Mutating an antibody Fv against a Leifsonia YbjN domain-containing protein

The target is a YbjN domain-containing protein from Leifsonia: MLGRKEYTYDELEHARSEVVGQLAAYEVLAGTLDDPAGLAALEVFSPGFFTTMLLALDRPFVHRLHLVTGTDGNALNEVEMLVDSIINHGGVLQPSTELTLDPETSVTRIAFGEEIHLTVDQFERLAAAFFVEIEKKFIIEAAEFD

The starting Fv, with each chain numbered sequentially: VH: QVQLQESGPGLVKPSETLSLTCTVSGGSISNRADIWGWIRQPPGKGLEWIGSIYGVRFIYYNPSLKSRVTISVDTSKNQFSLKMNSMTAADTAVYYCARGRFELNPDTGRLLNPGFDYWGQGTLVTVSS VL: QSALTQPPSVSGAPGQRVAISCTGSSANIGAGNDVHWYQQLPRTAPKLLIYGRDKRASGVPDRFSGSQSGTSASLVITGLQPEDEADYFCQSRANNGITIVFGTGTKVTVL

Folding the sequences together gives this model.
Amino acid sequence: MLGRKEYTYDELEHARSEVVGQLAAYEVLAGTLDDPAGLAALEVFSPGFFTTMLLALDRPFVHRLHLVTGTDGNALNEVEMLVDSIINHGGVLQPSTELTLDPETSVTRIAFGEEIHLTVDQFERLAAAFFVEIEKKFIIEAAEFD
Amino acid sequence: QVQLQESGPGLVKPSETLSLTCTVSGGSISNRADIWGWIRQPPGKGLEWIGSIYGVRFIYYNPSLKSRVTISVDTSKNQFSLKMNSMTAADTAVYYCARGRFELNPDTGRLLNPGFDYWGQGTLVTVSS
Amino acid sequence: QSALTQPPSVSGAPGQRVAISCTGSSANIGAGNDVHWYQQLPRTAPKLLIYGRDKRASGVPDRFSGSQSGTSASLVITGLQPEDEADYFCQSRANNGITIVFGTGTKVTVL
Repeated sequence: MLGRKEYTYDELEHARSEVVGQLAAYEVLAGTLDDPAGLAALEVFSPGFFTTMLLALDRPFVHRLHLVTGTDGNALNEVEMLVDSIINHGGVLQPSTELTLDPETSVTRIAFGEEIHLTVDQFERLAAAFFVEIEKKFIIEAAEFD
Repeated sequence: QVQLQESGPGLVKPSETLSLTCTVSGGSISNRADIWGWIRQPPGKGLEWIGSIYGVRFIYYNPSLKSRVTISVDTSKNQFSLKMNSMTAADTAVYYCARGRFELNPDTGRLLNPGFDYWGQGTLVTVSS
Repeated sequence: QSALTQPPSVSGAPGQRVAISCTGSSANIGAGNDVHWYQQLPRTAPKLLIYGRDKRASGVPDRFSGSQSGTSASLVITGLQPEDEADYFCQSRANNGITIVFGTGTKVTVL
């Protein structure tokens, strides 16, 4: 019964900086590769890396209170379902009886029953949407001090 | 917020080594989302990128200067430094340190490569006998 | 090594519109790299004006706008003010995003 109803702006900015820093490192690495073998290796590496990054995205906010998060298929719901499927369902996206998610309108567009293999584009869009939802629903101080 | 200040000699003799330090305050040089750069501007001329540090440890240089430039970081002092060997009169310029920050665009979800949003005031380095 | 090409100067009367071009190649702007713009007042450090092709930096008036297409970018100043008289530089990345290149610079004169 100890769900968090709010996070501080500092907690959000720290989490954002960590994710953005890893994305920046990935972009720098990708930019140094100009040979077919290196590019192919990057393509093989990337889905596992972004699966790990998704878990890292979720972790600082894992205790978010469901009442505040909602159940309407927003990015917080999508991350929750993806993380649960990675951990508990062998990396295959499973539907929920409690959360609404429409693969035709979700951020990642991953279908139910599909193996979860995040591209950099899918992860970046999902992380951006996730932070927008955290800021909107869980951050009060930043909006009121200006 | 973040402030940068260049320090070092204003005069360097030909063939000797320039050594400059940029001191960072109001933020950490260890932030992995940041890029830290050295840029120079000869009097009356344009800007030339010398090199940059990405995150803590990845360092890249202007290819035309790479053979004689070294950039380093000292996290304990919150500083980064420039050494440039074999100085000539053509290297007379105002030298700037600067910071850029990677940003994840909230509207498009695209990682934006940064521009330099904070600059030091610059230090004139003259190469003369 | 290849700088981005800008006109050496442009001019306009107060209240007018001026545009500054920034021309690159397939190795920089044409590779999809964002263009940034800087304003440099006399004897001062450059100040970030536009980043990410079209986003205004904090505190920059909405009379400044940026755009980018193909191998070129443009900075537009509407409602030109005397304090806009400065040098303007574009900047992009090259070599798969590893290196940084600046434009040749444009002096804006307010008549």

Every structure described here, and every gain, loss or lack of change, is a computational estimate rather than a measurement.

Step 1. Heavy A33L + R110N changes a CDR-H1 alanine resting on target Val20 and a CDR-H3 arginine that grazes target Glu124. The variant scores far below the starting design, which remains the parent. It has no reliable pose, so its contacts cannot be read. Leucine may be too bulky for the space beside Val20, but either mutation could be responsible.

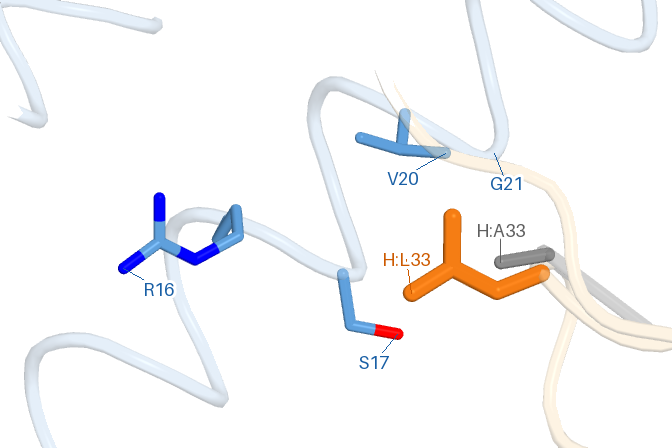
Heavy A33L laid onto the parent's pose, with the old side chain gray, the new one orange, and target Arg16, Ser17, Val20 and Gly21 blue. Dashes in these pictures mark polar contacts in a single prediction; only those that persist from model to model count as bonds in the text.

Step 2. Heavy G109P + light N96I replaces a glycine lightly touching target Glu124, Arg125 and Ala128, and an asparagine lying against target Gly31. Predicted affinity is lower. The proline meets target Ala128 and Ala129, but the isoleucine hardly reaches Gly31, and the Fv shifts, losing heavy-chain contacts with target Ser17, Val20 and Val28. The local gain probably comes at the expense of the wider fit.

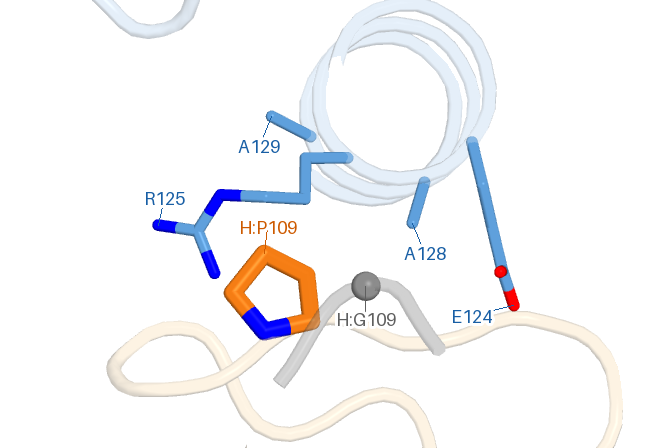
Heavy G109P beside target Glu124, Arg125, Ala128 and Ala129.

Step 3. Heavy R32N + F58S removes an arginine salt-bridged to target Glu18 and a phenylalanine with no steady target contact. The pair comes out ahead in the prediction and becomes the parent. Heavy Asn32 settles against target Gly21, while heavy Ser58 stays off the interface. A helical glycine leaves a shallow hollow that may suit a shorter, neutral partner, though an indirect effect of F58S is also possible.

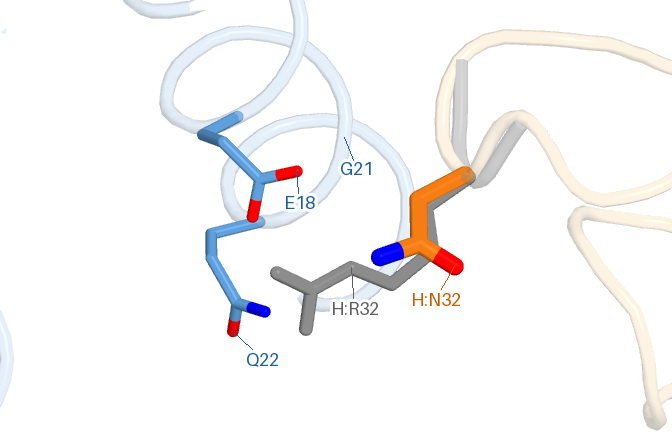
Heavy R32N with target Glu18, Gly21 and Gln22.

Step 4. Heavy G109T + light N96Y enlarges two residues that only brush the target in this parent, the glycine at Glu124, Arg125 and Ala128 and the asparagine at Gly31. The variant is predicted to bind more weakly. The threonine leans on target Arg125, the tyrosine finds no steady partner, and heavy Tyr54 leaves target Val28. Extra bulk at these edges seems to disturb packing elsewhere.

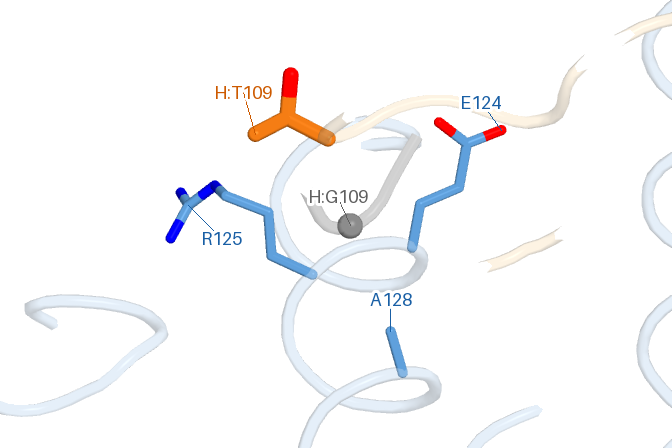
Heavy G109T near target Glu124, Arg125 and Ala128.

Step 5. Heavy N32S + L111H alters the asparagine on target Gly21 and a leucine that lies against target Leu23 and Glu27, its backbone hydrogen-bonded to target Glu124. This is predicted to be severely damaging. The serine hydrogen-bonds to target Glu18, but the histidine keeps none of the leucine's contacts. Losing a residue that links two helical stretches of the target is the likelier cause.

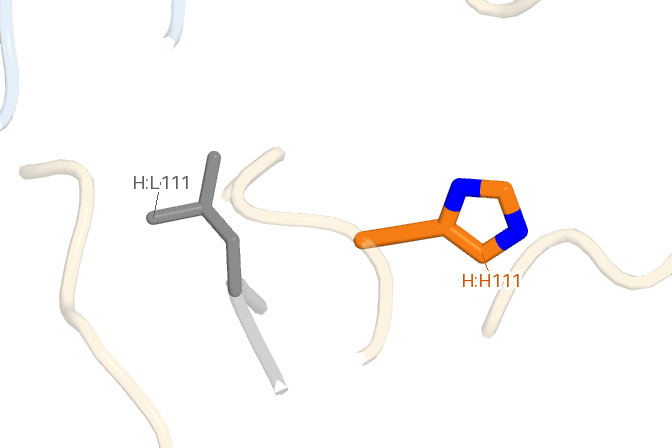
Heavy L111H, with the parent laid onto the new pose and no target residue near enough to draw.

Step 6. Heavy N32L + Y60F makes two contacts less polar: the asparagine on target Gly21 and the tyrosine across target Val28 and Thr32. The variant scores above the parent and takes its place. Both new side chains keep the same partners, although heavy Asn31 loses its hydrogen bond to target Ser17. Nonpolar groups are cheaper to strip of water, which plausibly helps on this largely nonpolar helix face.

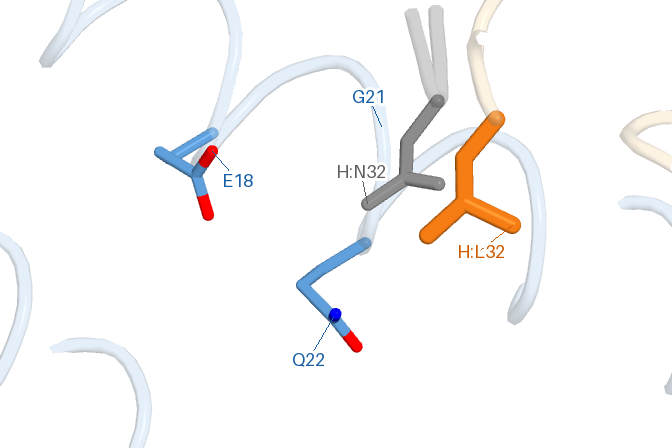
Heavy N32L alongside target Glu18, Gly21 and Gln22.

Step 7. Heavy Y54H + L104D exchanges a tyrosine on target Val28 and a leucine nestled against target Glu124, Ala127 and Ala128. The result falls far behind in the prediction, and no dependable pose emerges. The aspartate is the natural suspect, since it would bury a negative charge among alanines and next to a glutamate.

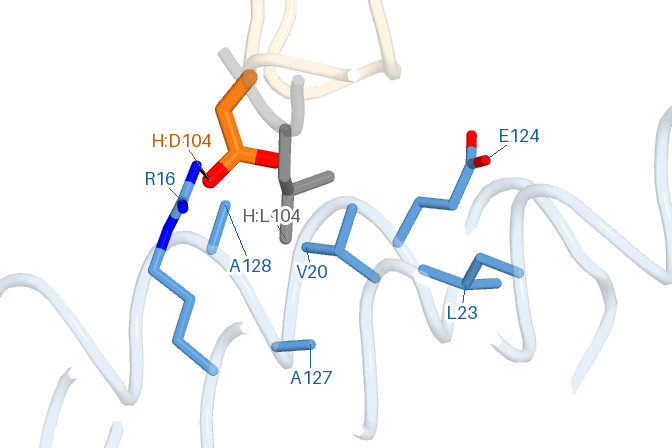
Heavy L104D with target Val20, Leu23, Glu124, Ala127 and Ala128.

Step 8. Heavy G109F + N113S changes a glycine that now shares a backbone-to-backbone hydrogen bond with target Arg125, and an asparagine hydrogen-bonded to target Glu27. The pair scores below the parent. The phenylalanine covers target Arg125, Ala128 and Ala129, but the serine loses Glu27 and heavy Leu104 slips off target Glu124. The added packing apparently does not repay those losses.

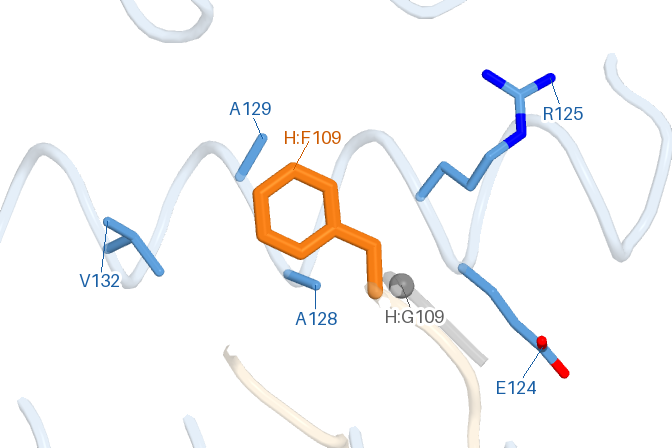
Heavy G109F with target Glu124, Arg125, Ala128, Ala129 and Val132.

Step 9. Heavy F60Y + light A31D restores the hydroxyl to the ring on target Val28 and Thr32, and puts a charge at a CDR-L1 position with no steady contact. The combination is predicted to be tolerated, with essentially no change, and the parent is kept. The tyrosine holds Thr32, while heavy Val56 picks up target Ala25 and Val28. Either ring seems acceptable, which hints that N32L mattered more in step 6.

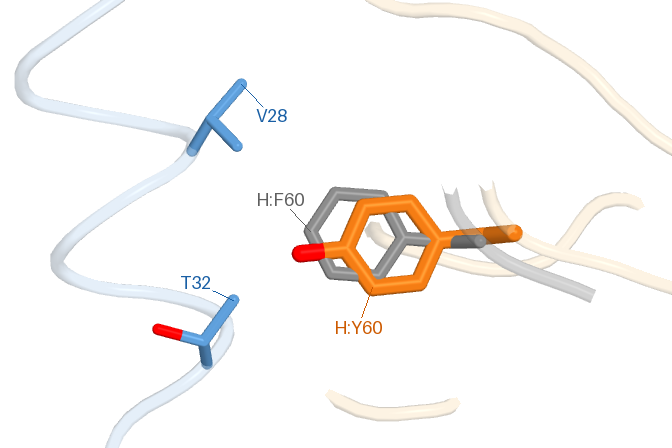
Heavy F60Y next to target Val28 and Thr32.

Step 10. Heavy Y54F + E103R takes the hydroxyl from the ring on target Val28 and reverses the charge of a glutamate skimming target Val20. Predicted affinity is lower than the parent's. Both residues keep those contacts, so they do little to explain the result. Heavy Gly109 loses its hydrogen bond to target Arg125, which may reflect an unsettled CDR-H3.

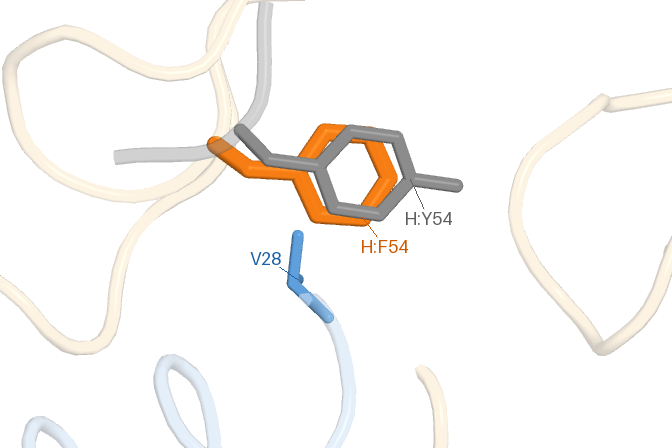
Heavy Y54F beside target Val28.

Step 11. Heavy Y54H + light I98L swaps the tyrosine on target Val28 and a CDR-L3 isoleucine on target Gly31. This variant is predicted to bind more tightly and is carried forward as the parent. The histidine contacts target Ala24, Ala25 and Val28, the leucine spans target Val28, Gly31 and Thr32, and light Asn96 gains a hydrogen bond to the Gly31 backbone. A smaller ring and different branching probably let both chains sit closer to the helix. The credit cannot be divided, but the result points to L104D as the trouble in step 7.

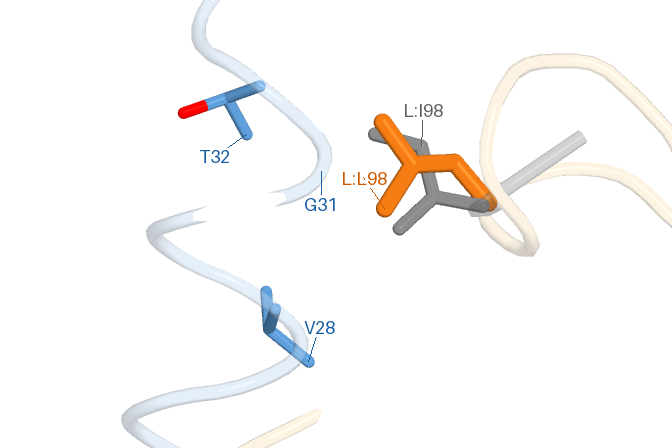
Light I98L with target Val28, Gly31 and Thr32.

Step 12. Heavy L32R + E103R puts arginines in place of the leucine on target Gly21 and the glutamate at the edge of target Val20. The variant comes out behind in the prediction. Heavy Arg32 lies on Gly21 without recovering its original salt bridge, heavy Arg103 has no steady partner, and heavy Leu104 trades target Leu23 and Glu124 for Val20. Both E103R variants lose ground, so added positive charge there may be unwelcome.

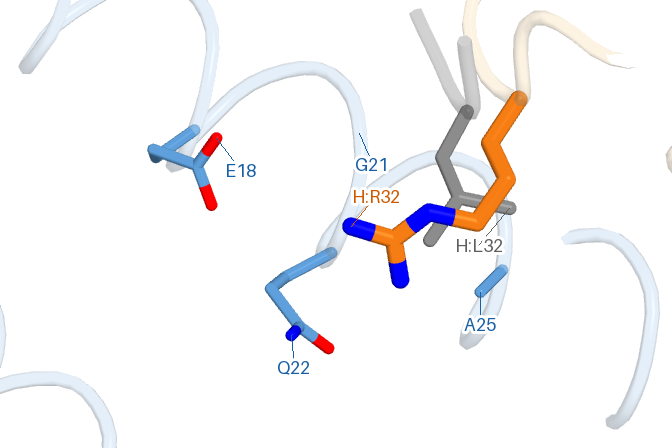
Heavy L32R near target Glu18, Gly21, Gln22 and Ala25.

Step 13. Heavy F102A + light N96Y shortens a phenylalanine on target Ala24 and replaces the asparagine hydrogen-bonded to the backbone of target Gly31. The mutations are predicted to be damaging. The alanine scarcely reaches the target, the tyrosine touches Gly31 without the hydrogen bond, and heavy His54 loses target Ala24, Ala25 and Val28. A gap in one place and bulk in another probably spoil the fit along the helix.

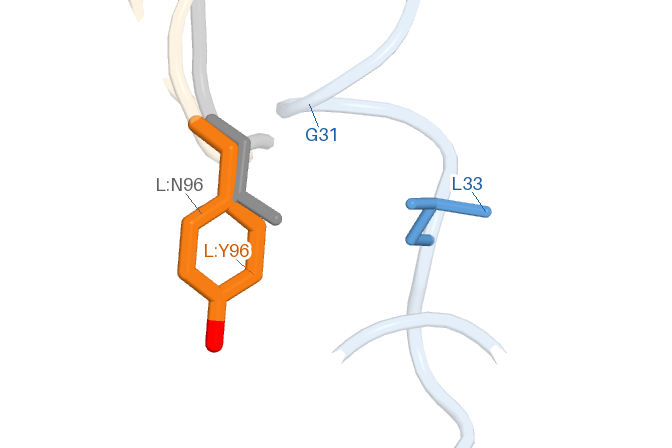
Light N96Y beside target Gly31 and Leu33.

Step 14. Heavy L32P + L104G removes two leucines, the first on target Gly21 and the second among target Leu23, Glu124, Ala127 and Ala128. Predicted affinity is far lower. The proline makes no lasting contact, the glycine only grazes target Arg16, and the pose moves, drawing heavy His54 off target Ala25 and Val28. A new salt bridge from heavy Arg110 to Glu124 appears a poor substitute for the lost hydrophobic packing.

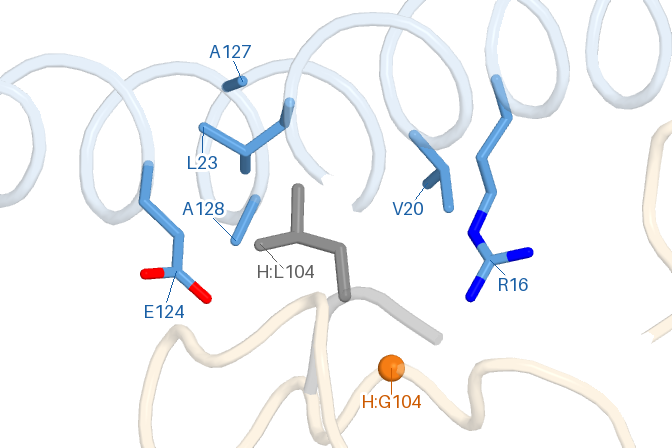
Heavy L104G with target Arg16, Leu23, Glu124, Ala127 and Ala128.

Step 15. Heavy L104G + light N96P strips the same leucine from target Leu23, Glu124, Ala127 and Ala128, and substitutes the asparagine bonded to target Gly31. The variant scores far below the parent. The glycine has no steady contact, the proline just brushes Gly31, and the Fv moves again, with heavy Leu32 leaving target Gly21. Similar results with different companion mutations suggest that heavy Leu104 anchors the pose.

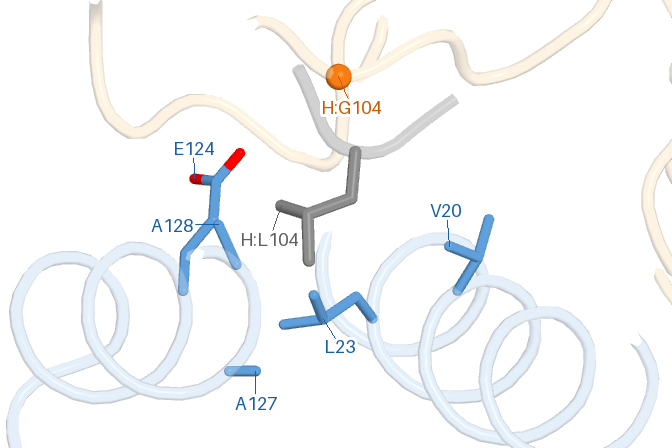
Heavy L104G with target Val20, Leu23, Glu124, Ala127 and Ala128.

Step 16. Heavy F60S + L104K replaces the ring on target Val28 and Thr32, along with the leucine between target Leu23, Glu124, Ala127 and Ala128. The variant is predicted to bind far more weakly. It cannot be placed with confidence, so there are no contacts to interpret. Burying a lysine is probably costly even near Glu124, and losing the ring may add to the penalty.

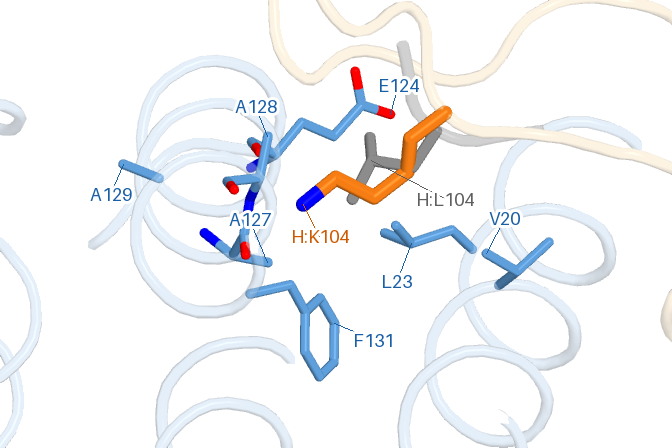
Heavy L104K laid onto the parent's pose, with target Leu23, Glu124, Ala127, Ala128 and Phe131.

The best design is the one made in step 11. It carries heavy R32L + Y54H + F58S + Y60F and light I98L, scores far above the start, and has a confidently predicted interface.

Its sequence: VH: QVQLQESGPGLVKPSETLSLTCTVSGGSISNLADIWGWIRQPPGKGLEWIGSIHGVRSIFYNPSLKSRVTISVDTSKNQFSLKMNSMTAADTAVYYCARGRFELNPDTGRLLNPGFDYWGQGTLVTVSS VL: QSALTQPPSVSGAPGQRVAISCTGSSANIGAGNDVHWYQQLPRTAPKLLIYGRDKRASGVPDRFSGSQSGTSASLVITGLQPEDEADYFCQSRANNGLTIVFGTGTKVTVL

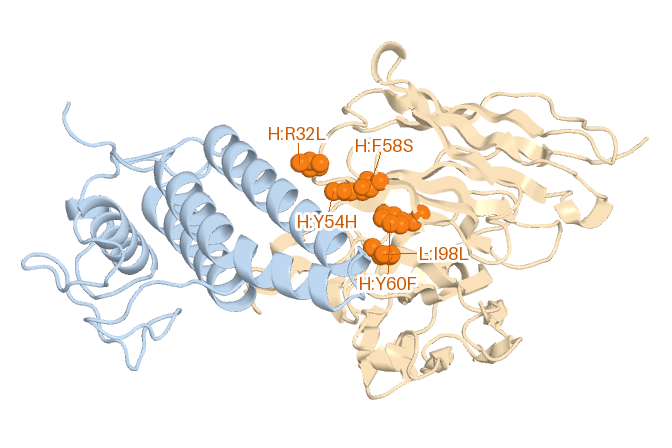
The whole final complex, with the target pale blue, the Fv pale orange and the side chains that differ from the start as orange spheres.

The predictions favor a binder that lays mostly nonpolar side chains along the target helix from Gly21 to Thr32 and reaches across to Glu124, Ala127 and Ala128. Heavy Leu104 and Leu111 make that bridge, the latter with a backbone hydrogen bond to target Glu124. Along the helix, the favored set is leucine at heavy 32 over target Gly21, phenylalanine at heavy 102 on target Ala24, a compact histidine ring at heavy 54, and phenylalanine or tyrosine at heavy 60. Around target Gly31, leucine at light 98 supplies packing and asparagine at light 96 supplies a hydrogen bond.

Because the mutations come in pairs, these preferences are inferences. The predictions argue most strongly against charge or glycine at heavy 104, and large losses also accompany histidine at heavy 111 and heavy A33L + R110N. Every variant that replaces heavy Gly109 or light Asn96, or puts arginine at heavy 103, falls behind as well. On this surface, close hydrophobic fit is expected to be worth more than an extra salt bridge.